# Side-chain swaps in a minibinder for a DUF5666 domain-containing protein

The target was a DUF5666 domain-containing protein from Pikeienuella.

Target sequence: MYFHRRGFLGLLGAAALIRPAVAHHGYMAWDTENPIVLEGWISKEMDGFPHWEFWMRVDGEDWEVDIGDQYTLERAGFSSSGKEFKMRDNVIVEGVRPVDRSIRRILPSRITLEDGVPHDITVKG

Starting binder: SLIDRIIKTAREVAKLIVYIHMVRTFAEENGEMNDETKDRISFFENFLVKKIRELIRLLREYAQ

Binding was never measured; all structures and outcomes were computed predictions.

## Y to I at position 19 and D to L at position 39

The first round replaced binder Y19, which lay against target P50 and hydrogen-bonded to target D69, and binder D39, which touched target Y71. Predicted binding fell sharply, and the variant could not be reliably placed on the target. Isoleucine cannot make tyrosine's hydrogen bond, although either swap could have been responsible.

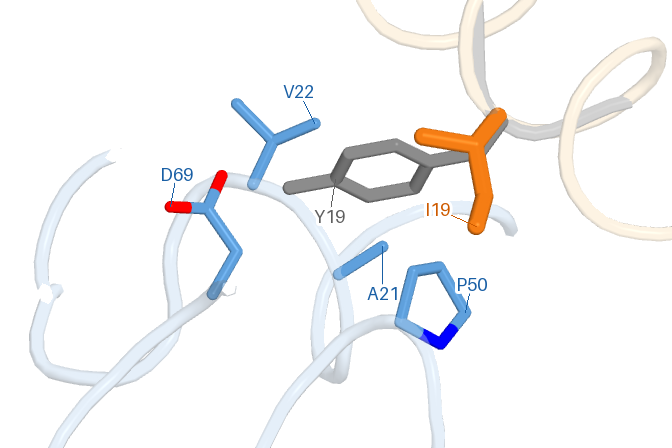
Y to I at position 19 near target P50 and D69, on the earlier pose, with the old side chain gray, the new orange and target residues blue. Throughout, dashed lines are the polar contacts of just the one model drawn; the text follows the consensus of the predictions, so the two can differ.

## F to Y at position 26

Binder F26, which rested on target V22, gained a hydroxyl. For predicted binding, the swap was neutral. The binder shifted and Y26 found no lasting partner, suggesting that the original contact was dispensable.

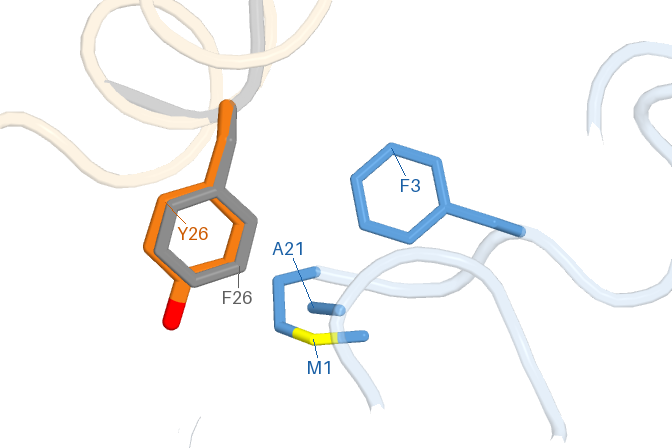
F to Y at position 26, with target M1, F3 and A21.

## E to R at position 29

Binder E29 made no consistent target contact before this charge reversal. The variant was predicted to bind about as tightly as the starting design. Although the pose moved, arginine also stayed unengaged.

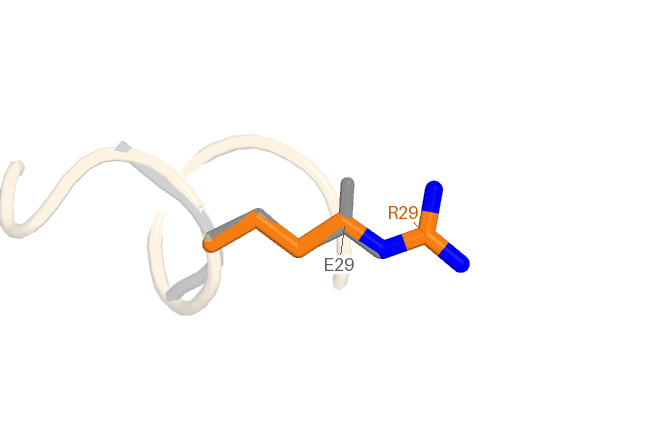
E to R at position 29, with no target residue close enough to draw.

## E to K at position 29

Lysine next replaced the same unengaged glutamate. Binding was expected to stay level. The pose moved again without K29 finding a partner, so charge here appeared to matter little.

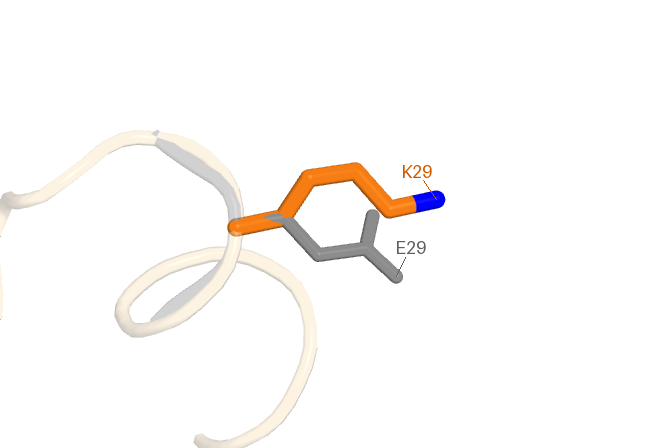
E to K at position 29, with no target residue nearby.

## V to P at position 18

Binder V18, in the first helix, had no steady contact with the target. Proline shifted predicted binding favorably, giving a new best design so far. It made no steady contact either, but the pose changed. Proline lacks a backbone amide hydrogen and often bends helices, so it may have repositioned its neighbors.

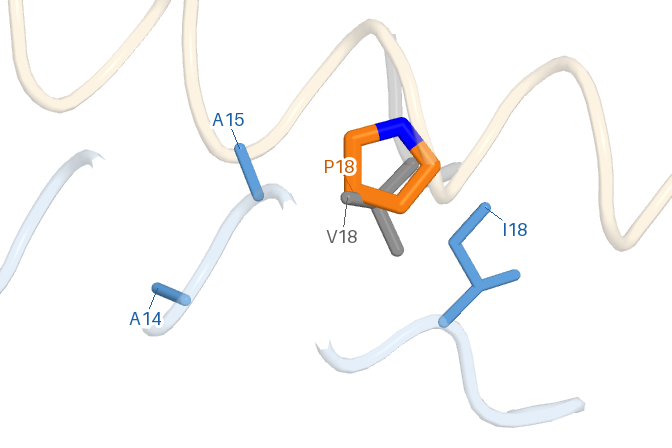
V to P at position 18, with target A14, A15 and I18.

## P to I at position 18

Isoleucine replaced the newly adopted, noncontacting proline. The modelled hold on the target loosened. Binder I18 found no regular partner, and in the altered pose binder E36 lost its contact with target V123. Proline had now outperformed two β-branched residues, consistent with an effect on backbone shape, and it stayed.

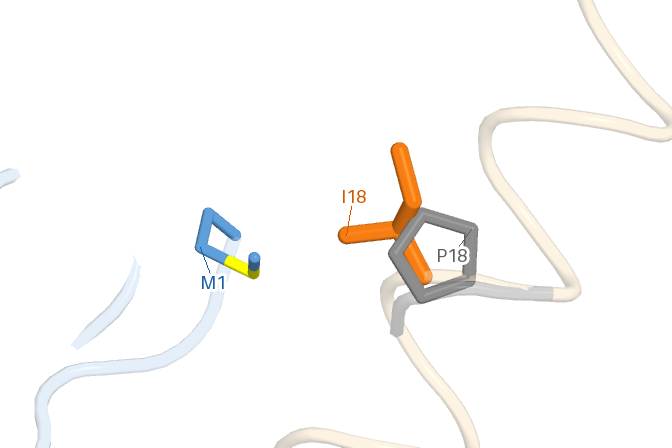
P to I at position 18, with target M1.

## K to I at position 15 and R to E at position 40

Binder K15 leaned on target F49. Binder R40, in the second helix, formed a salt bridge with target D69, touched Y71, and hydrogen-bonded to T72 and the K124 backbone. With both replaced, predicted binding dropped steeply, and no dependable pose emerged. Glutamate probably repelled target D69, but the two swaps could not be separated.

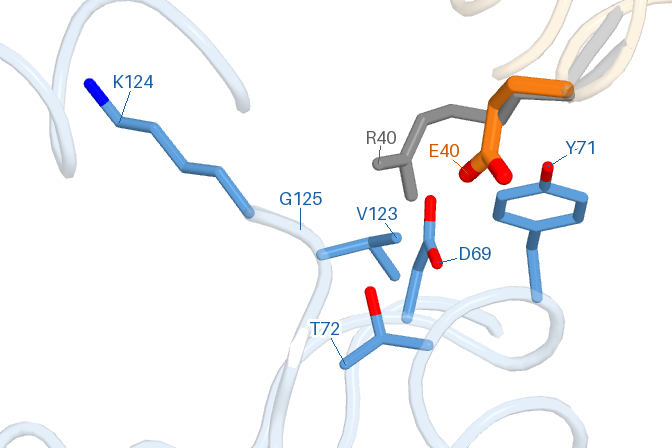
R to E at position 40, on the earlier pose, with target D69, Y71, T72 and K124.

## R to V at position 40

This round replaced only binder R40, the salt-bridge partner of target D69. Valine was strongly detrimental to predicted binding and left the pose uncertain. Removing arginine was thus damaging even without introducing a negative charge, probably because its reach, charge and hydrogen bonds anchored the second helix.

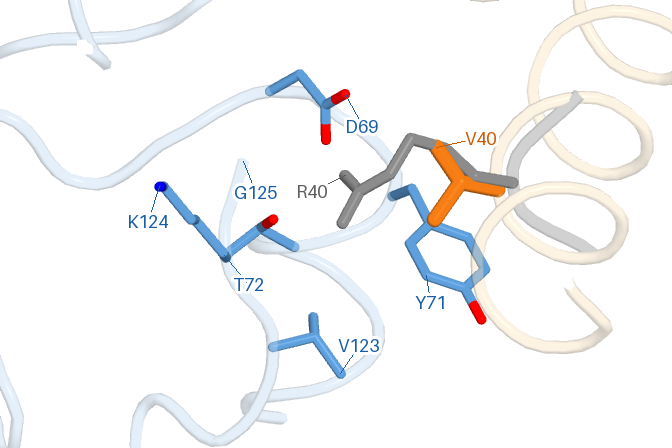
R to V at position 40, on the earlier pose, with target D69, Y71, T72 and K124.

## Y to H at position 19

Histidine replaced binder Y19 beside target P50 and D69. The variant was predicted to bind less tightly than the best design so far. H19 kept those contacts and added a hydrogen bond to target H51, but the pose shifted and binder R40 lost its bonds to target T72 and K124. The shorter side chain may have satisfied its own partners at the arginine's expense.

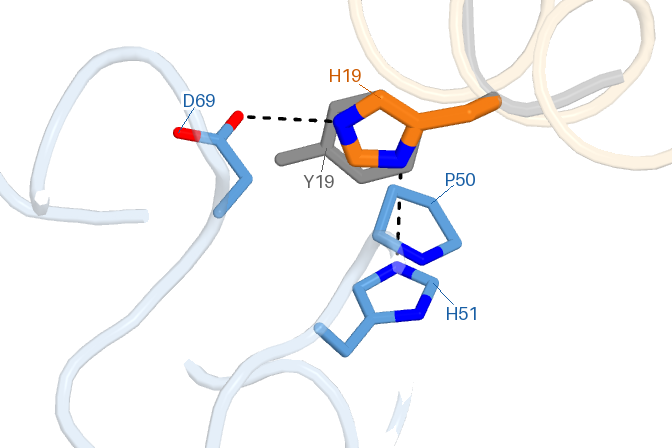
Y to H at position 19, with target P50, H51 and D69.

## F to Q at position 26 and F to L at position 44

Binder F26 by now had no steady partner, whereas binder F44 lay across target D69, Q70 and Y71. With both swaps, binding was expected to increase, and the pair was carried forward.

Q26 remained unengaged, and L44 touched only target D69. In the shifted pose, binder E36 gained a salt bridge to target R75, while binder D39 lost its bonds to Y71 and R75, and binder R40 its bond to T72. Leucine's smaller size may have let the helix settle differently, though neither swap could be credited alone.

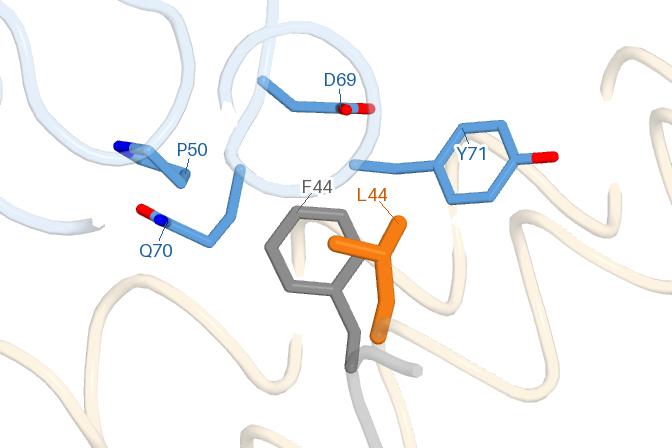
F to L at position 44, with target P50, D69, Q70 and Y71.

## Y to W at position 19 and E to R at position 36

Binder Y19 still engaged target P50 and D69, while binder E36 paired with target R75 and touched V123. Replacing both shifted predicted binding very unfavorably. The binder moved, with W19 landing on target I92 and R36 only grazing target P35. Tryptophan's bulk, repulsion between R36 and target R75, or both may have dislodged it.

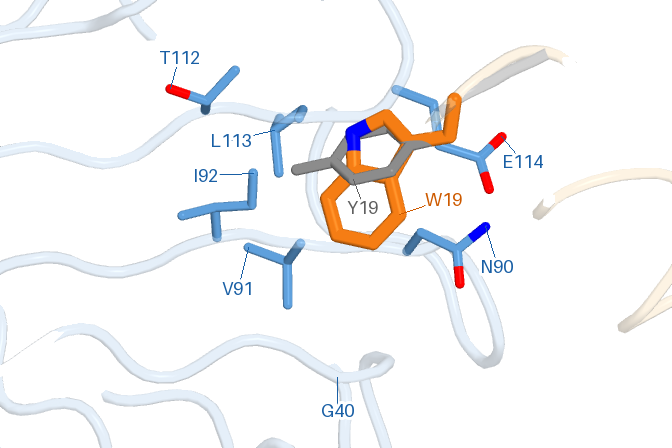
Y to W at position 19, with target residues including V91, I92 and L113.

## L to V at position 16

Valine shortened binder L16, which packed against target F49. The predicted grip became looser. V16 still reached F49, and binder Y19 gained a contact with target H51, so no lost partner explained the decline. Valine may have covered the ring less fully or suited the helix less well.

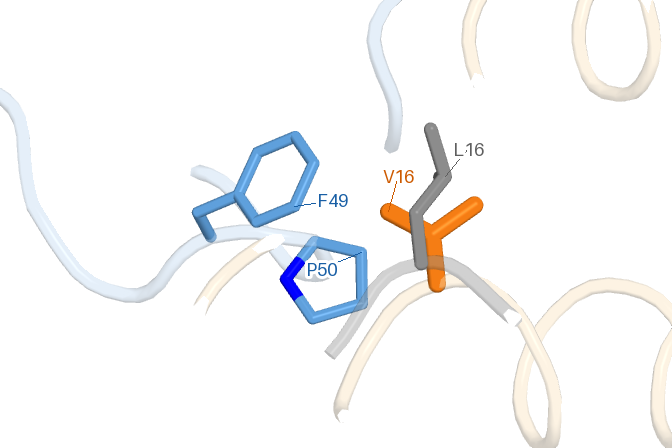
L to V at position 16, with target F49 and P50.

## L to D at position 44

Aspartate replaced binder L44, which rested against target D69. Predicted binding went sharply downward, and no reliable pose was found. Crowding two carboxylates together in place of a nonpolar side chain was the likely cause.

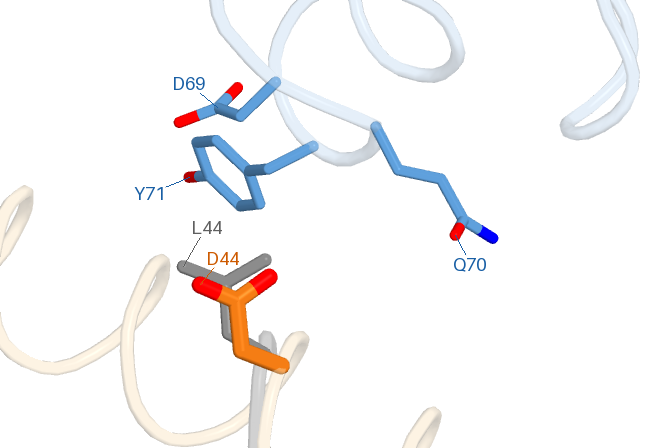
L to D at position 44, with target D69, Q70 and Y71.

## F to Y at position 47

Binder F47, lying against target F49 and Q70, received a hydroxyl. The swap was neutral for predicted binding and was not kept. Tyrosine retained both partners, suggesting that the shared ring did the work.

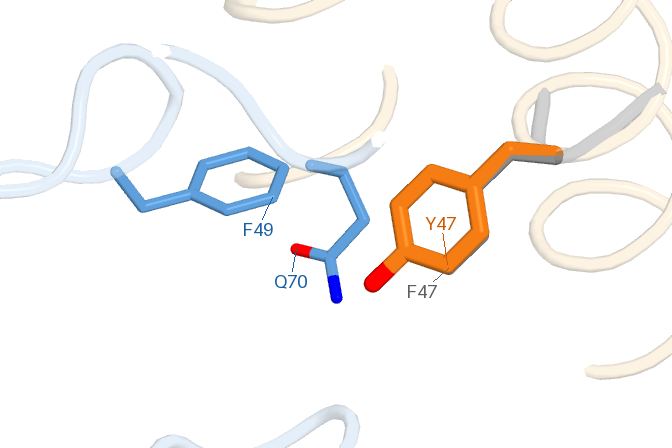
F to Y at position 47, with target F49 and Q70.

## R to L at position 40 and L to Q at position 44

Both binder residues met target D69, R40 through its salt bridge and L44 through packing; R40 also touched target Y71. The double variant was predicted to bind far less tightly and had no trustworthy pose. Given the earlier valine result, losing arginine could have sufficed, leaving glutamine's effect unknown.

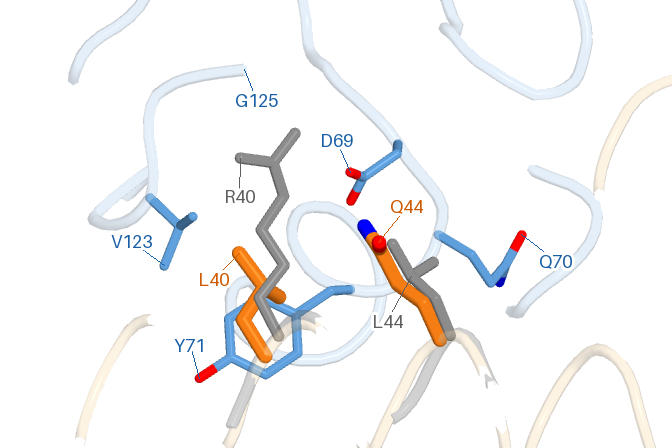
R to L at position 40 and L to Q at position 44, on the earlier pose, with target D69, Q70 and Y71.

## Q to H at position 26 and L to F at position 44

Histidine replaced the unengaged binder Q26, and phenylalanine returned where binder L44 touched target D69. Binding was expected to decrease. H26 found no steady partner, while F44 again spanned target D69, Q70 and Y71. Broader contact thus did not ensure a better design. The result fitted a preference for leucine, although position 26 had again changed alongside it.

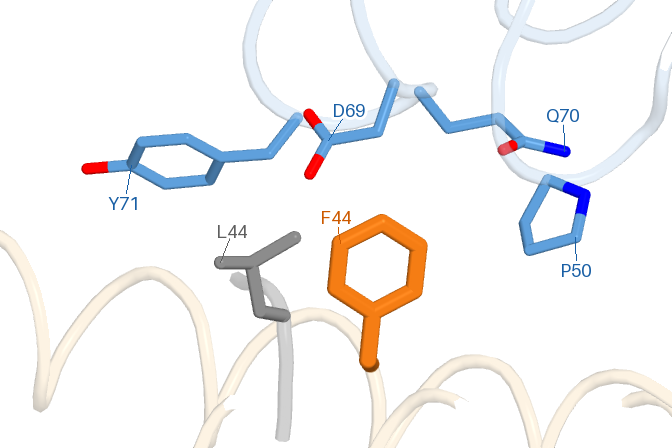
L to F at position 44, with target P50, D69, Q70 and Y71.

## E to D at position 12

Binder E12, which touched target F49, was shortened by one methylene group. This moved predicted binding favorably, and the variant became the best design so far. D12 kept the contact, and binder K15 gained one with target P50. The shorter acid may have let the first helix sit closer to this loop.

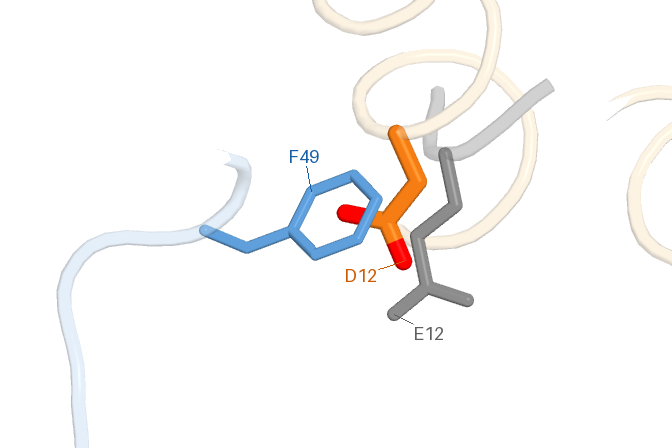
E to D at position 12, with target F49.

## L to V at position 16 and E to A at position 29

Binder L16 lay against target F49, while binder E29 had no regular partner. With both replaced, the modelled hold became much looser. A29 stayed unengaged; V16 still touched target F49, which gained binder L44 as a neighbor but lost binder D12. Valine had already been unfavorable alone, but the larger drop could have reflected alanine or the presence of D12.

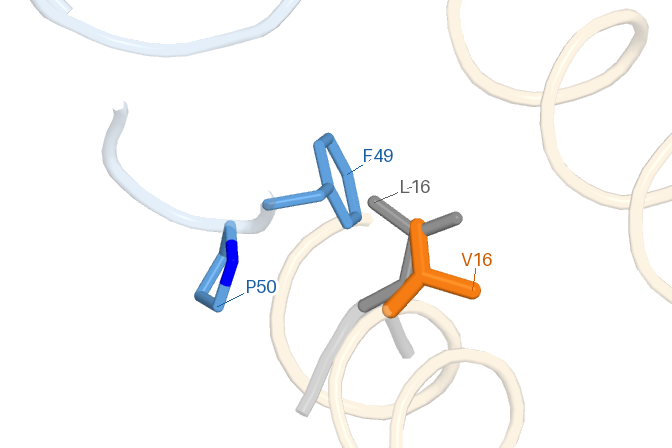
L to V at position 16, with target F49 and P50.

## The resulting design and the target's preferences

The best design overall carried E to D at position 12, V to P at position 18, F to Q at position 26 and F to L at position 44. Its interface was confidently modelled, and its predicted binding far exceeded that of the start.

Final binder: SLIDRIIKTARDVAKLIPYIHMVRTQAEENGEMNDETKDRISFLENFLVKKIRELIRLLREYAQ

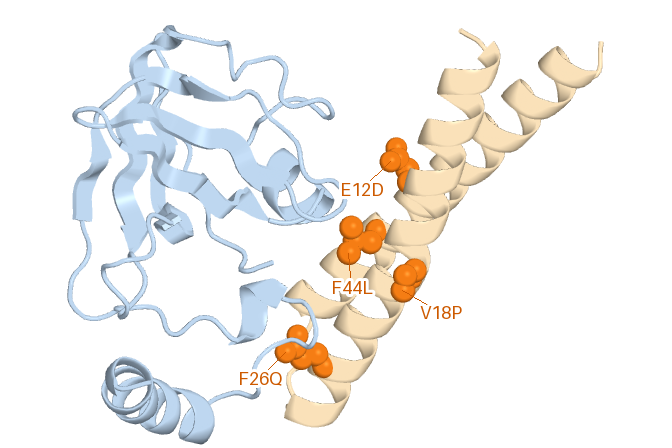
The final complex, with the target pale blue, the binder pale orange and side chains differing from the start as orange spheres.

The predictions favored a binder organized around target D69, with arginine at binder position 40 for the salt bridge, tyrosine at 19 for a hydrogen bond, and probably leucine at 44 for packing. Around target F49 and P50, they favored aspartate over glutamate at binder position 12 and leucine over valine at 16, and accepted phenylalanine or tyrosine at 47. Binder K15 against target P50, E36 against target R75 and F43 against target Q70, Y71 and E74 completed the interface, though none was tested alone.

Away from these contacts, the predictions favored proline at binder position 18, whereas 26 tolerated tyrosine and 29 either charge. They argued against removing R40, placing an acid beside target D69, shortening L16 or replacing Y19, even when a swap brought additional contacts.